Substitutions in an antibody Fv against a bacterial RND transporter

The target is a bacterial RND transporter, or possibly one domain of it: MNHLLRTLIASTSLITTLAAAADPLPLVDAEVRKVDTAAGKITLKHGDIPNLDMPAMTMVFQVRNPATLPPLKVGDQVRFRAEKVNGAYVASDIEPRR

The starting Fv, with its heavy and light chains each numbered sequentially: VH: EVQLVQSGAEVKKPGESLKISCKGSGYNFGWFPTGWVRQMPGKGLEWMGIIEHFIDETRYSPSFQGQVTISADKSITTAYLQWSSLKASDTAMYYCARGEGSKEYGFGHWGQGTLVTVSS VL: DIVMTQTPLSSPVTLGQPASISCRSSQSLLDSIGNSYLYWLQQRPGQPPRLLIYEGSNRASGVPDRFSGSGAGTDFTLKISRVEAEDVGVYYCMQTLEDPYTFGGGTKVEIK

Modelled complex:
Amino acid sequence: MNHLLRTLIASTSLITTLAAAADPLPLVDAEVRKVDTAAGKITLKHGDIPNLDMPAMTMVFQVRNPATLPPLKVGDQVRFRAEKVNGAYVASDIEPRR
Amino acid sequence: EVQLVQSGAEVKKPGESLKISCKGSGYNFGWFPTGWVRQMPGKGLEWMGIIEHFIDETRYSPSFQGQVTISADKSITTAYLQWSSLKASDTAMYYCARGEGSKEYGFGHWGQGTLVTVSS
Amino acid sequence: DIVMTQTPLSSPVTLGQPASISCRSSQSLLDSIGNSYLYWLQQRPGQPPRLLIYEGSNRASGVPDRFSGSGAGTDFTLKISRVEAEDVGVYYCMQTLEDPYTFGGGTKVEIK
């Protein structure tokens, strides 16, 4: 059995570790309650947000990419990711649900 | 239990500064906005503004923009209302209130009020 | 600014009889899916305001069922089916559709 093969296995394990470095934030279902395109804000009636230990409620979020706001309208069923950035709550990856 | 406890009554002279406080407890302070409402003696309610802790945004009624400062210290779960130079017309009861997530819910919990008297 | 007009200014009521308070907004408080940005507050003498009704018709926690809110759009009503001594105070409608949030002028309910 070759010492070179053992070295390659160790390198492969290191690459696999790097590839698994981050998981995406969970997608949360929501209903759009208000869209403020000019201010880059959205009000969402959302389900539980596990990564924030936040129960289902209605909140105003800052939107990471405000360019996604114009197609949205009140009553739209969406899914999104939420996180706390520098003390503010931010919504990202807002997209329609079937 | 959700509670909003305000600082005590104040007697001031025109031109003096003042900062009154509203301490929230029994809830996640960063999730719910804190608003300020004025009630002049014998009068109705007036919305002064709101601080939305969860997006770090402060909004003012046009009638109070530039007249007061609304702020908060999240580390001690306390919101503030501040004047740099009080006027006799600032004599009123001041209430803090917690919004119920967004502006669409209104004010579900109220502090006990802080009476501010400004006189010569 | 959305103007909120309450009537009557004063409502003297015999104990056990109904009271009805009207609130009219200068523009619709309804969104496209039927949510109403209208709230009713009670202020008992010497006390802070208390939320009674949220989103036009929903009773807040701990509010007795003798209080009911109705209406939509621009016209809203708060009813007390049987006035009790503890119901004495000033009642305000409030809108949160747009900044600045605005209140009605208040309706004083008192026992005659």
């Amino acid at each position: 059995m070759n010492h070179l093969l053992r070295t390659l296995i160790a390198s492969t394990s290191l690459i696999t570790t790097l590839a698994a470095a981050a998981d995406p934030l969970p997608l949360v279902d929501a209903e759009v309650r208000k869209v403020d395109t000019a201010a880059g804000k959205i009000t969402l009636k959302h389900g539980d947000i596990p990564n924030l230990d936040m129960p289902a409620m209605t909140m105003v979020f800052q939107v990471r990419n405000p360019a996604t706001l114009p197609p949205l309208k009140v009553g739209d069923q969406v899914r999104f990711r939420a996180e706390k950035v520098n003390g503010a709550y931010v919504a990202s990856d807002i997209e329609p649900r079937r | 239990e959700v509670q909003l406890v305000q600082s005590g009554a104040e007697v001031k002279k025109p031109g003096e500064s003042l900062k009154i406080s509203c301490k929230g407890s029994g809830y996640n302070f960063g999730w719910f906005p804190t608003g300020w409402v004025r009630q002049m003696p014998g009068k109705g309610l007036e919305w002064m503004g709101i601080i939305e802790h969860f997006i770090d945004e402060t909004r003012y009624s046009p009638s109070f923009q530039g007249q007061v400062t609304i702020s908060a210290d999240k580390s001690i779960t306390t919101a503030y209302l501040q004047w740099s130079s009080l006027k006799a017309s600032d004599t009123a009861m001041y209430y803090c209130a917690r919004g119920e997530g967004s502006k669409e819910y209104g004010f579900g919990h109220w502090g006990q009020g802080t009476l501010v008297t400004v006189s010569s | 600014d959305i103007v909120m007009t309450q009537t009557p200014l004063s409502s003297p009521v015999t104990l056990g009889q109904p009271a009805s308070i009207s609130c009219r907004s200068s523009q619709s408080l309804l969104d496209s899916i039927g949510n109403s940005y209208l709230y009713w507050l009670q202020q008992r003498p010497g006390q802070p305001p208390r939320l009674l009704i949220y989103e036009g018709s929903n009773r807040a926690s701990g509010v007795p069922d003798r209080f009911s809110g109705s209406g939509a759009g621009t016209d809203f009503t708060l009813k007390i089916s049987r006035v009790e001594a503890e119901d004495v105070g000033v009642y305000y409608c409030m809108q949160t559709l747009e900044d600045p949030y605005t209140f009605g002028g208040g309706t004083k309910v008192e026992i005659k």

Every structure and every change in binding described here comes from computation, and none has been measured.

What does heavy E52W, in CDR-H2, do to the starting design?

Prediction: computed binding is much weaker. Heavy E52 only grazes target V60, and with tryptophan there the Fv cannot be placed reliably on the target. The large ring may not fit, since a residue that makes little contact need not have room to grow.

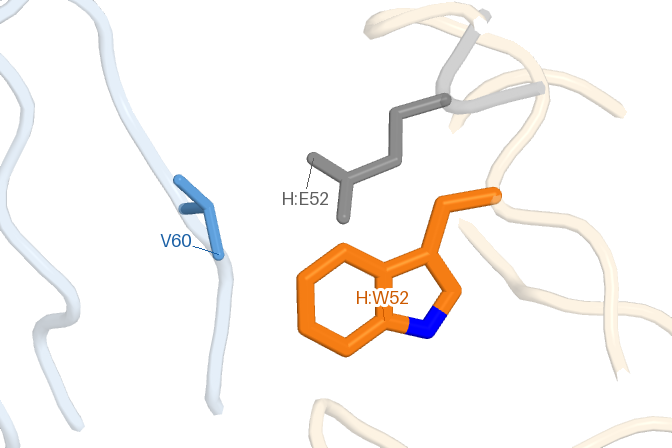
Heavy E52W beside target V60, with the old side chain in gray, the new one in orange and the target residue in blue. Dashes in these pictures mark polar contacts in a single prediction; some don't hold up in repeat predictions, and the text doesn't count them.

How does light I33R, in CDR-L1, fare?

Prediction: the substitution is computed to be strongly unfavorable. The isoleucine rests against target V74 and G75, while the arginine variant has no well-defined binding mode. A long, positive side chain plausibly suits this small nonpolar patch poorly, especially with target R33 nearby.

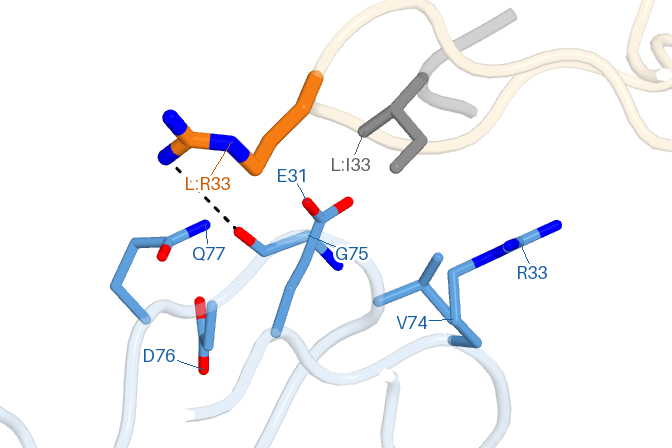
Light I33R with target R33, V74, G75 and their neighbors.

What if CDR-H3 takes two leucines, heavy G101L and E104L?

Prediction: modelled affinity decreases sharply. Heavy G101 lightly touches target T58, M59 and V60, and heavy E104 lies against target R33 and T58, forming a salt bridge with the arginine. Leucine cannot keep that bridge, and it adds bulk where glycine has no side chain. Either could matter, but the new complex is uncertain and neither substitution is tested alone.

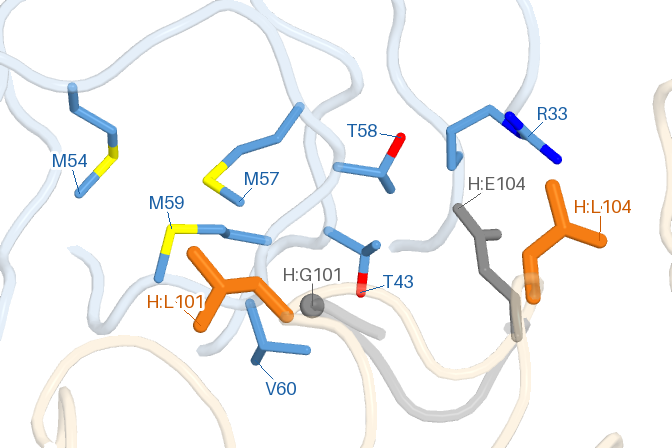
Heavy G101L and E104L overlaid on the parent pose, with target R33, T58, M59 and V60.

What follows from pairing heavy W31A in CDR-H1 with heavy E57W in CDR-H2?

Prediction: binding is expected to be far weaker. In the parent sequence, heavy W31 covers target D53, M54, P55 and Y89 and hydrogen-bonds to that tyrosine, while heavy E57 forms a salt bridge with target K41. The variant gives up both the ring and the charge and has no dependable pose, so the cost cannot be divided between them.

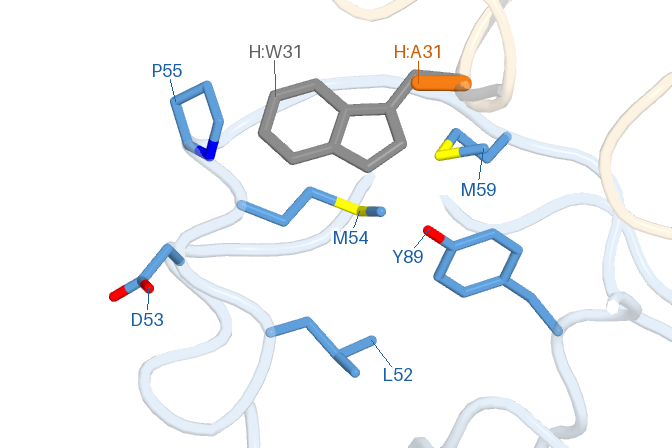
Heavy W31A overlaid on the parent pose, with target D53, M54, P55 and Y89.

And heavy W31F alone, exchanging one aromatic residue for another?

Prediction: computed affinity decreases greatly. Phenylalanine is smaller than tryptophan and lacks the ring NH that can donate a hydrogen bond to target Y89. Its own contacts are unresolved, but the result suggests that this patch needs the indole's breadth, its hydrogen bond, or both.

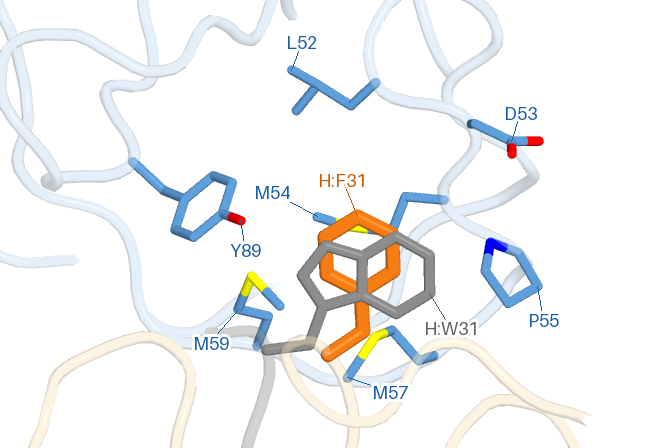
Heavy W31F among target D53, M54, P55 and Y89.

What is the effect of heavy Y105R, in CDR-H3?

Prediction: it is computed to be highly unfavorable. The tyrosine only brushes target T58 and the variant cannot be positioned with confidence, so the contacts do not explain the loss. One possibility is that extra positive charge is unwelcome in a loop facing target R33 and K34.

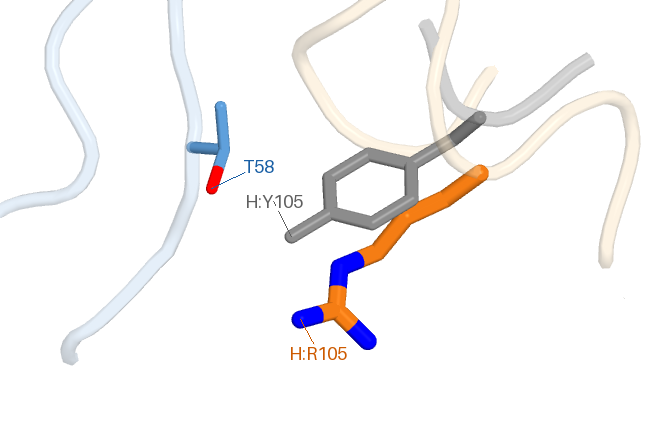
Heavy Y105R beside target T58.

Where does heavy W31F combined with light I33S stand?

Prediction: modelled binding is much weaker. Side chains shrink at two patches, one around target Y89 and one at target V74 and G75, and no trustworthy pose emerges. Heavy W31F causes a large loss by itself, so this variant says little about the serine.

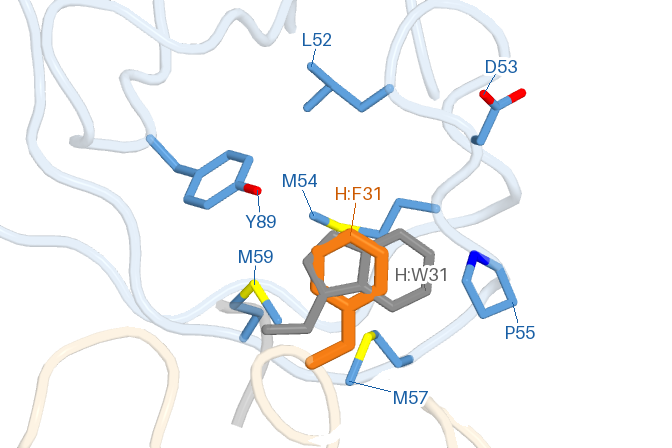
Heavy W31F, from the paired variant, with target M54, P55 and Y89.

How does the design respond to light D31G, in CDR-L1?

Prediction: expected affinity decreases steeply. The aspartate has only marginal contact with target R33 and V74, too little to account for the result, and the variant's placement is unclear. Glycine may loosen the loop or remove a useful negative charge near the target arginine.

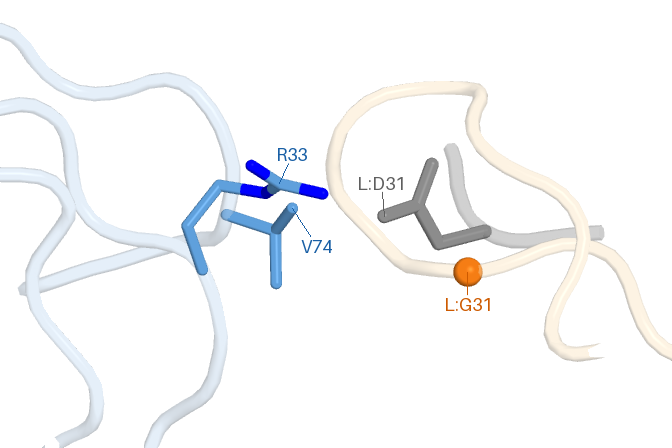
Light D31G overlaid on the parent pose, with target R33 and V74.

What about heavy G30Q, in CDR-H1?

Prediction: computed binding is stronger. Glycine scarcely reaches target Y89, whereas glutamine extends to hydrogen-bond with target K84. Its amide can accept a bond from the lysine, which probably explains the gain. Heavy G30Q joins the parent sequence.

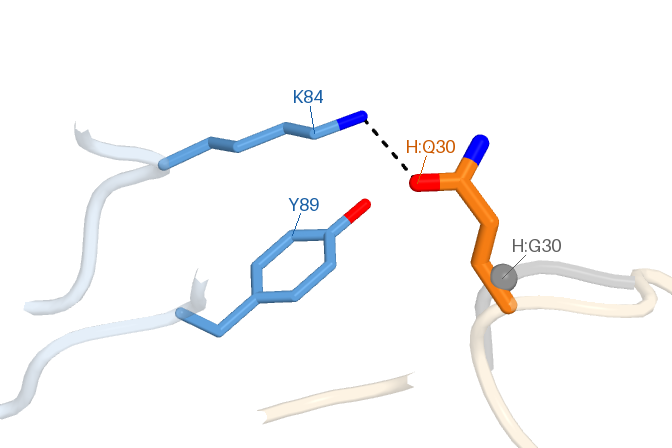
Heavy G30Q with target K84 and Y89.

On this new parent, what does heavy F54W in CDR-H2 do?

Prediction: the substitution is computed to be very unfavorable. Heavy F54 nestles among target M54, M59, V60, F61 and Y89, and its backbone hydrogen-bonds to that of target Y89. The tryptophan variant has no convincing pose, perhaps because the larger rigid ring overfills the site.

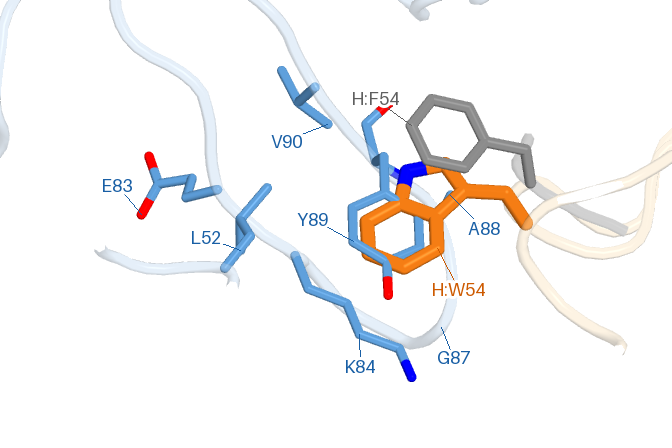
Heavy F54W overlaid on the parent pose, with target K84, G87, A88 and Y89.

How do heavy E57D in CDR-H2 and heavy K103P in CDR-H3 perform together?

Prediction: modelled affinity increases. The shorter aspartate keeps the salt bridge to target K41, and proline just touches target R33 where lysine has no consistent partner. Heavy E52 gains its own bridge to target K41, and heavy W31 recovers a hydrogen bond to target Y89 that the parent lacks. In exchange, heavy E104 loses its bridge to target R33, and heavy F54 loses contact with target M54 and F61.

Two acids around one lysine may help, as may a stiffer, less positive CDR-H3, but neither substitution can be credited alone. Both are carried forward.

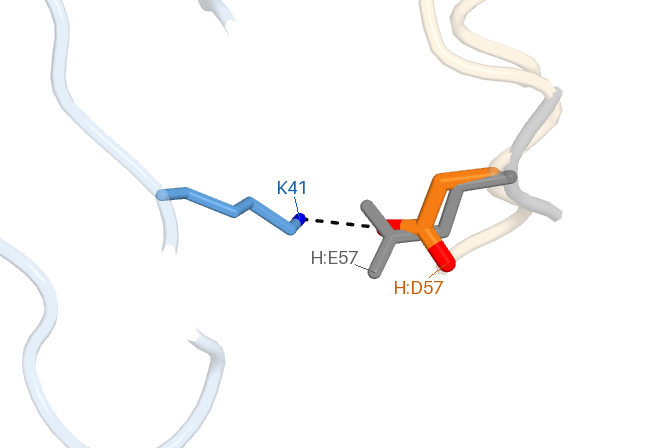
Heavy E57D beside target K41.

What happens with heavy F54M?

Prediction: binding is computed to be much stronger. Methionine meets target M59, V60 and Y89 just as phenylalanine does and keeps the backbone hydrogen bond, so the contacts alone do not explain the gain. A flexible nonpolar chain may settle into this space better than a ring, which would also fit the loss with tryptophan. Heavy F54M enters the parent sequence.

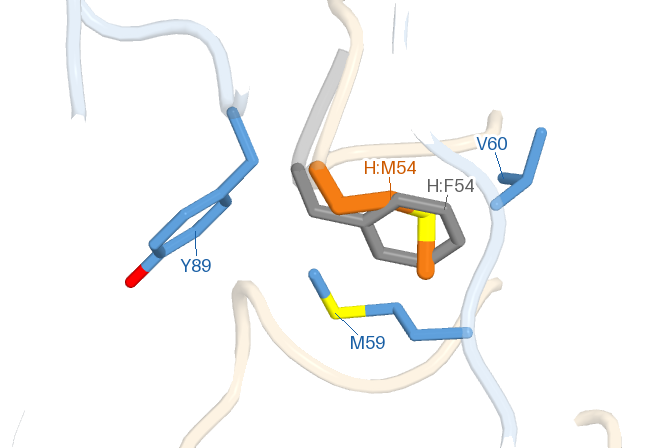
Heavy F54M with target M59, V60 and Y89.

Next door in CDR-H2, what does heavy I55V do?

Prediction: expected affinity is about the same. Valine preserves the packing against target K41, V60, F61 and Q62 and the backbone hydrogen bond to Q62, while heavy S102 gains contact with target T58. Isoleucine's extra carbon seems dispensable, but the parent sequence keeps it.

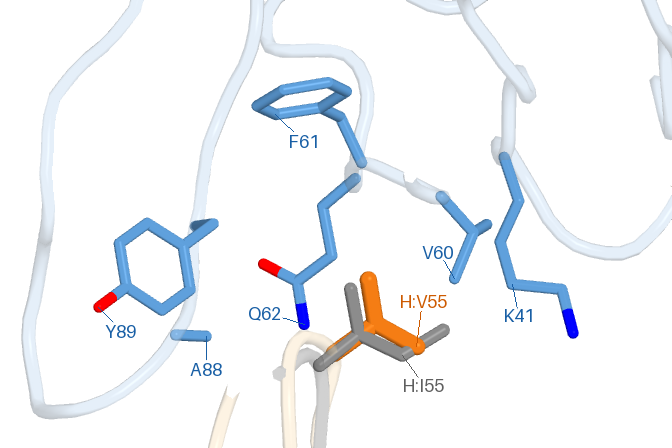
Heavy I55V with target K41, V60, F61 and Q62.

How does light I33S behave on its own?

Prediction: the substitution is computed to be roughly neutral. Serine only skims target V74 and G75, so isoleucine's closer packing apparently contributes little in this parent. The earlier loss with arginine then more likely reflects its charge or bulk. The isoleucine stays.

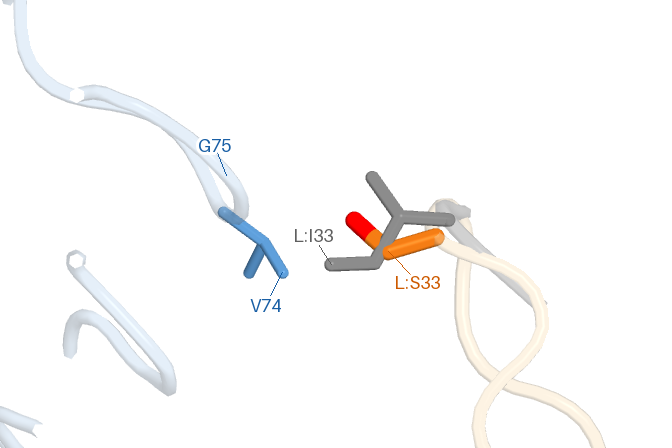
Light I33S beside target V74 and G75.

What comes of heavy E52D with heavy I55S, both in CDR-H2?

Prediction: modelled binding is far weaker. The shorter acid might miss the salt bridge to target K41, and serine offers little to replace isoleucine's packing against target V60 and F61. With two substitutions and no reliable structure, both explanations remain tentative.

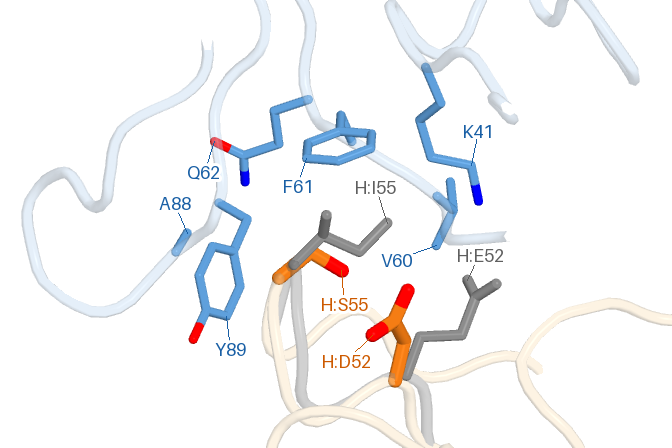
Heavy E52D and I55S overlaid on the parent pose, with target K41, V60, F61 and Q62.

Back in CDR-H3, what about heavy Y105L?

Prediction: computed affinity is essentially unchanged. Tyrosine's glancing contact, now with target V60, gives way to leucine packing against target T58. The ring appears unnecessary, which points to arginine itself as the earlier problem here. The substitution is not kept.

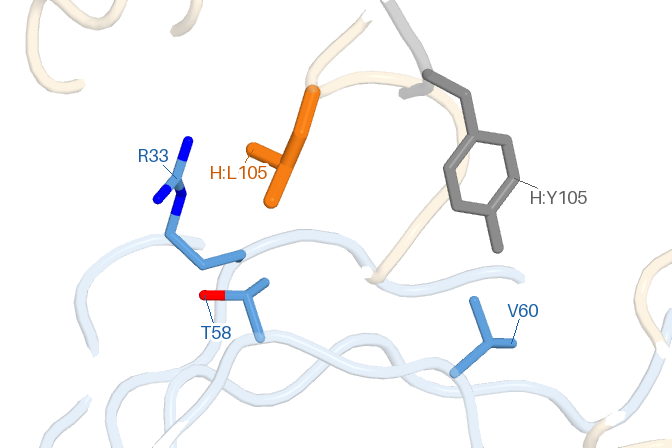
Heavy Y105L with target R33, T58 and V60.

What does an acid in CDR-H2, heavy I55D, bring?

Prediction: modelled affinity decreases markedly. Aspartate forms a salt bridge with target K41 but gives up isoleucine's packing and its backbone hydrogen bond to target Q62. Heavy E52 loses its bridge to the same lysine, and heavy M54 loses its backbone bond to target Y89. Heavy M54 does gain contact with target F61 and Q62, light D31 meets target V74, and heavy R59 no longer sits close to the like-charged target K41, but these changes apparently fail to compensate. A new salt bridge can displace more than it adds, and the parent sequence stands.

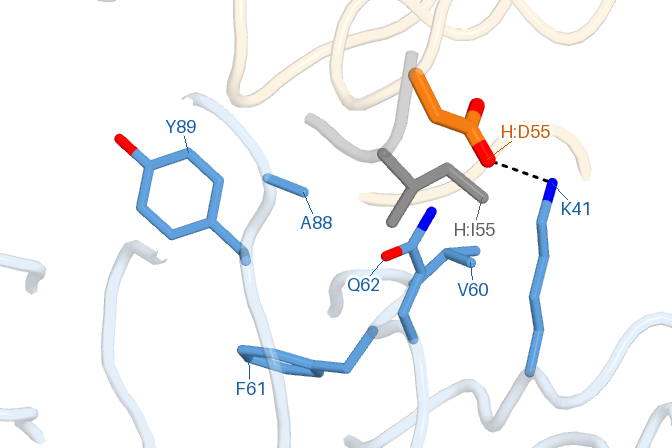
Heavy I55D with target K41, V60, F61, Q62 and Y89.

The best design of the series carries heavy G30Q, F54M, E57D and K103P. Its interface is modelled with confidence, and its predicted binding is much stronger than that of the start.

Its sequence: VH: EVQLVQSGAEVKKPGESLKISCKGSGYNFQWFPTGWVRQMPGKGLEWMGIIEHMIDDTRYSPSFQGQVTISADKSITTAYLQWSSLKASDTAMYYCARGEGSPEYGFGHWGQGTLVTVSS VL: DIVMTQTPLSSPVTLGQPASISCRSSQSLLDSIGNSYLYWLQQRPGQPPRLLIYEGSNRASGVPDRFSGSGAGTDFTLKISRVEAEDVGVYYCMQTLEDPYTFGGGTKVEIK

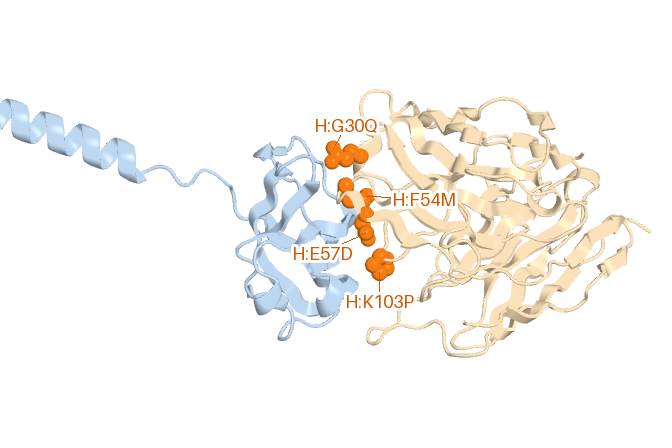
The whole final complex, with the target in pale blue, the Fv in pale orange and the side chains that differ from the start as orange spheres.

What, then, does this target want from a binder? The predictions favor an interface carried mainly by CDR-H1 and CDR-H2. They favor tryptophan at heavy 31 over target P55, Y89 and the nearby methionines, flexible methionine at heavy 54 against target M59, V60 and Y89, and isoleucine or valine at heavy 55 against target V60, F61 and Q62.

Around that nonpolar center, they favor partners for the target's basic residues: glutamine at heavy 30 for target K84, and acids at heavy 52 and 57 for target K41. Heavy D57 is supported only together with heavy P103, which in the final model rests on target R33 while heavy E104 pairs with target K34.

Light 33 tolerates serine and heavy 105 tolerates leucine, but the predictions disfavor arginine at either. They also argue against tryptophan at heavy 52 or 54, a smaller side chain at heavy 31, aspartate at heavy 55 and glycine at light 31.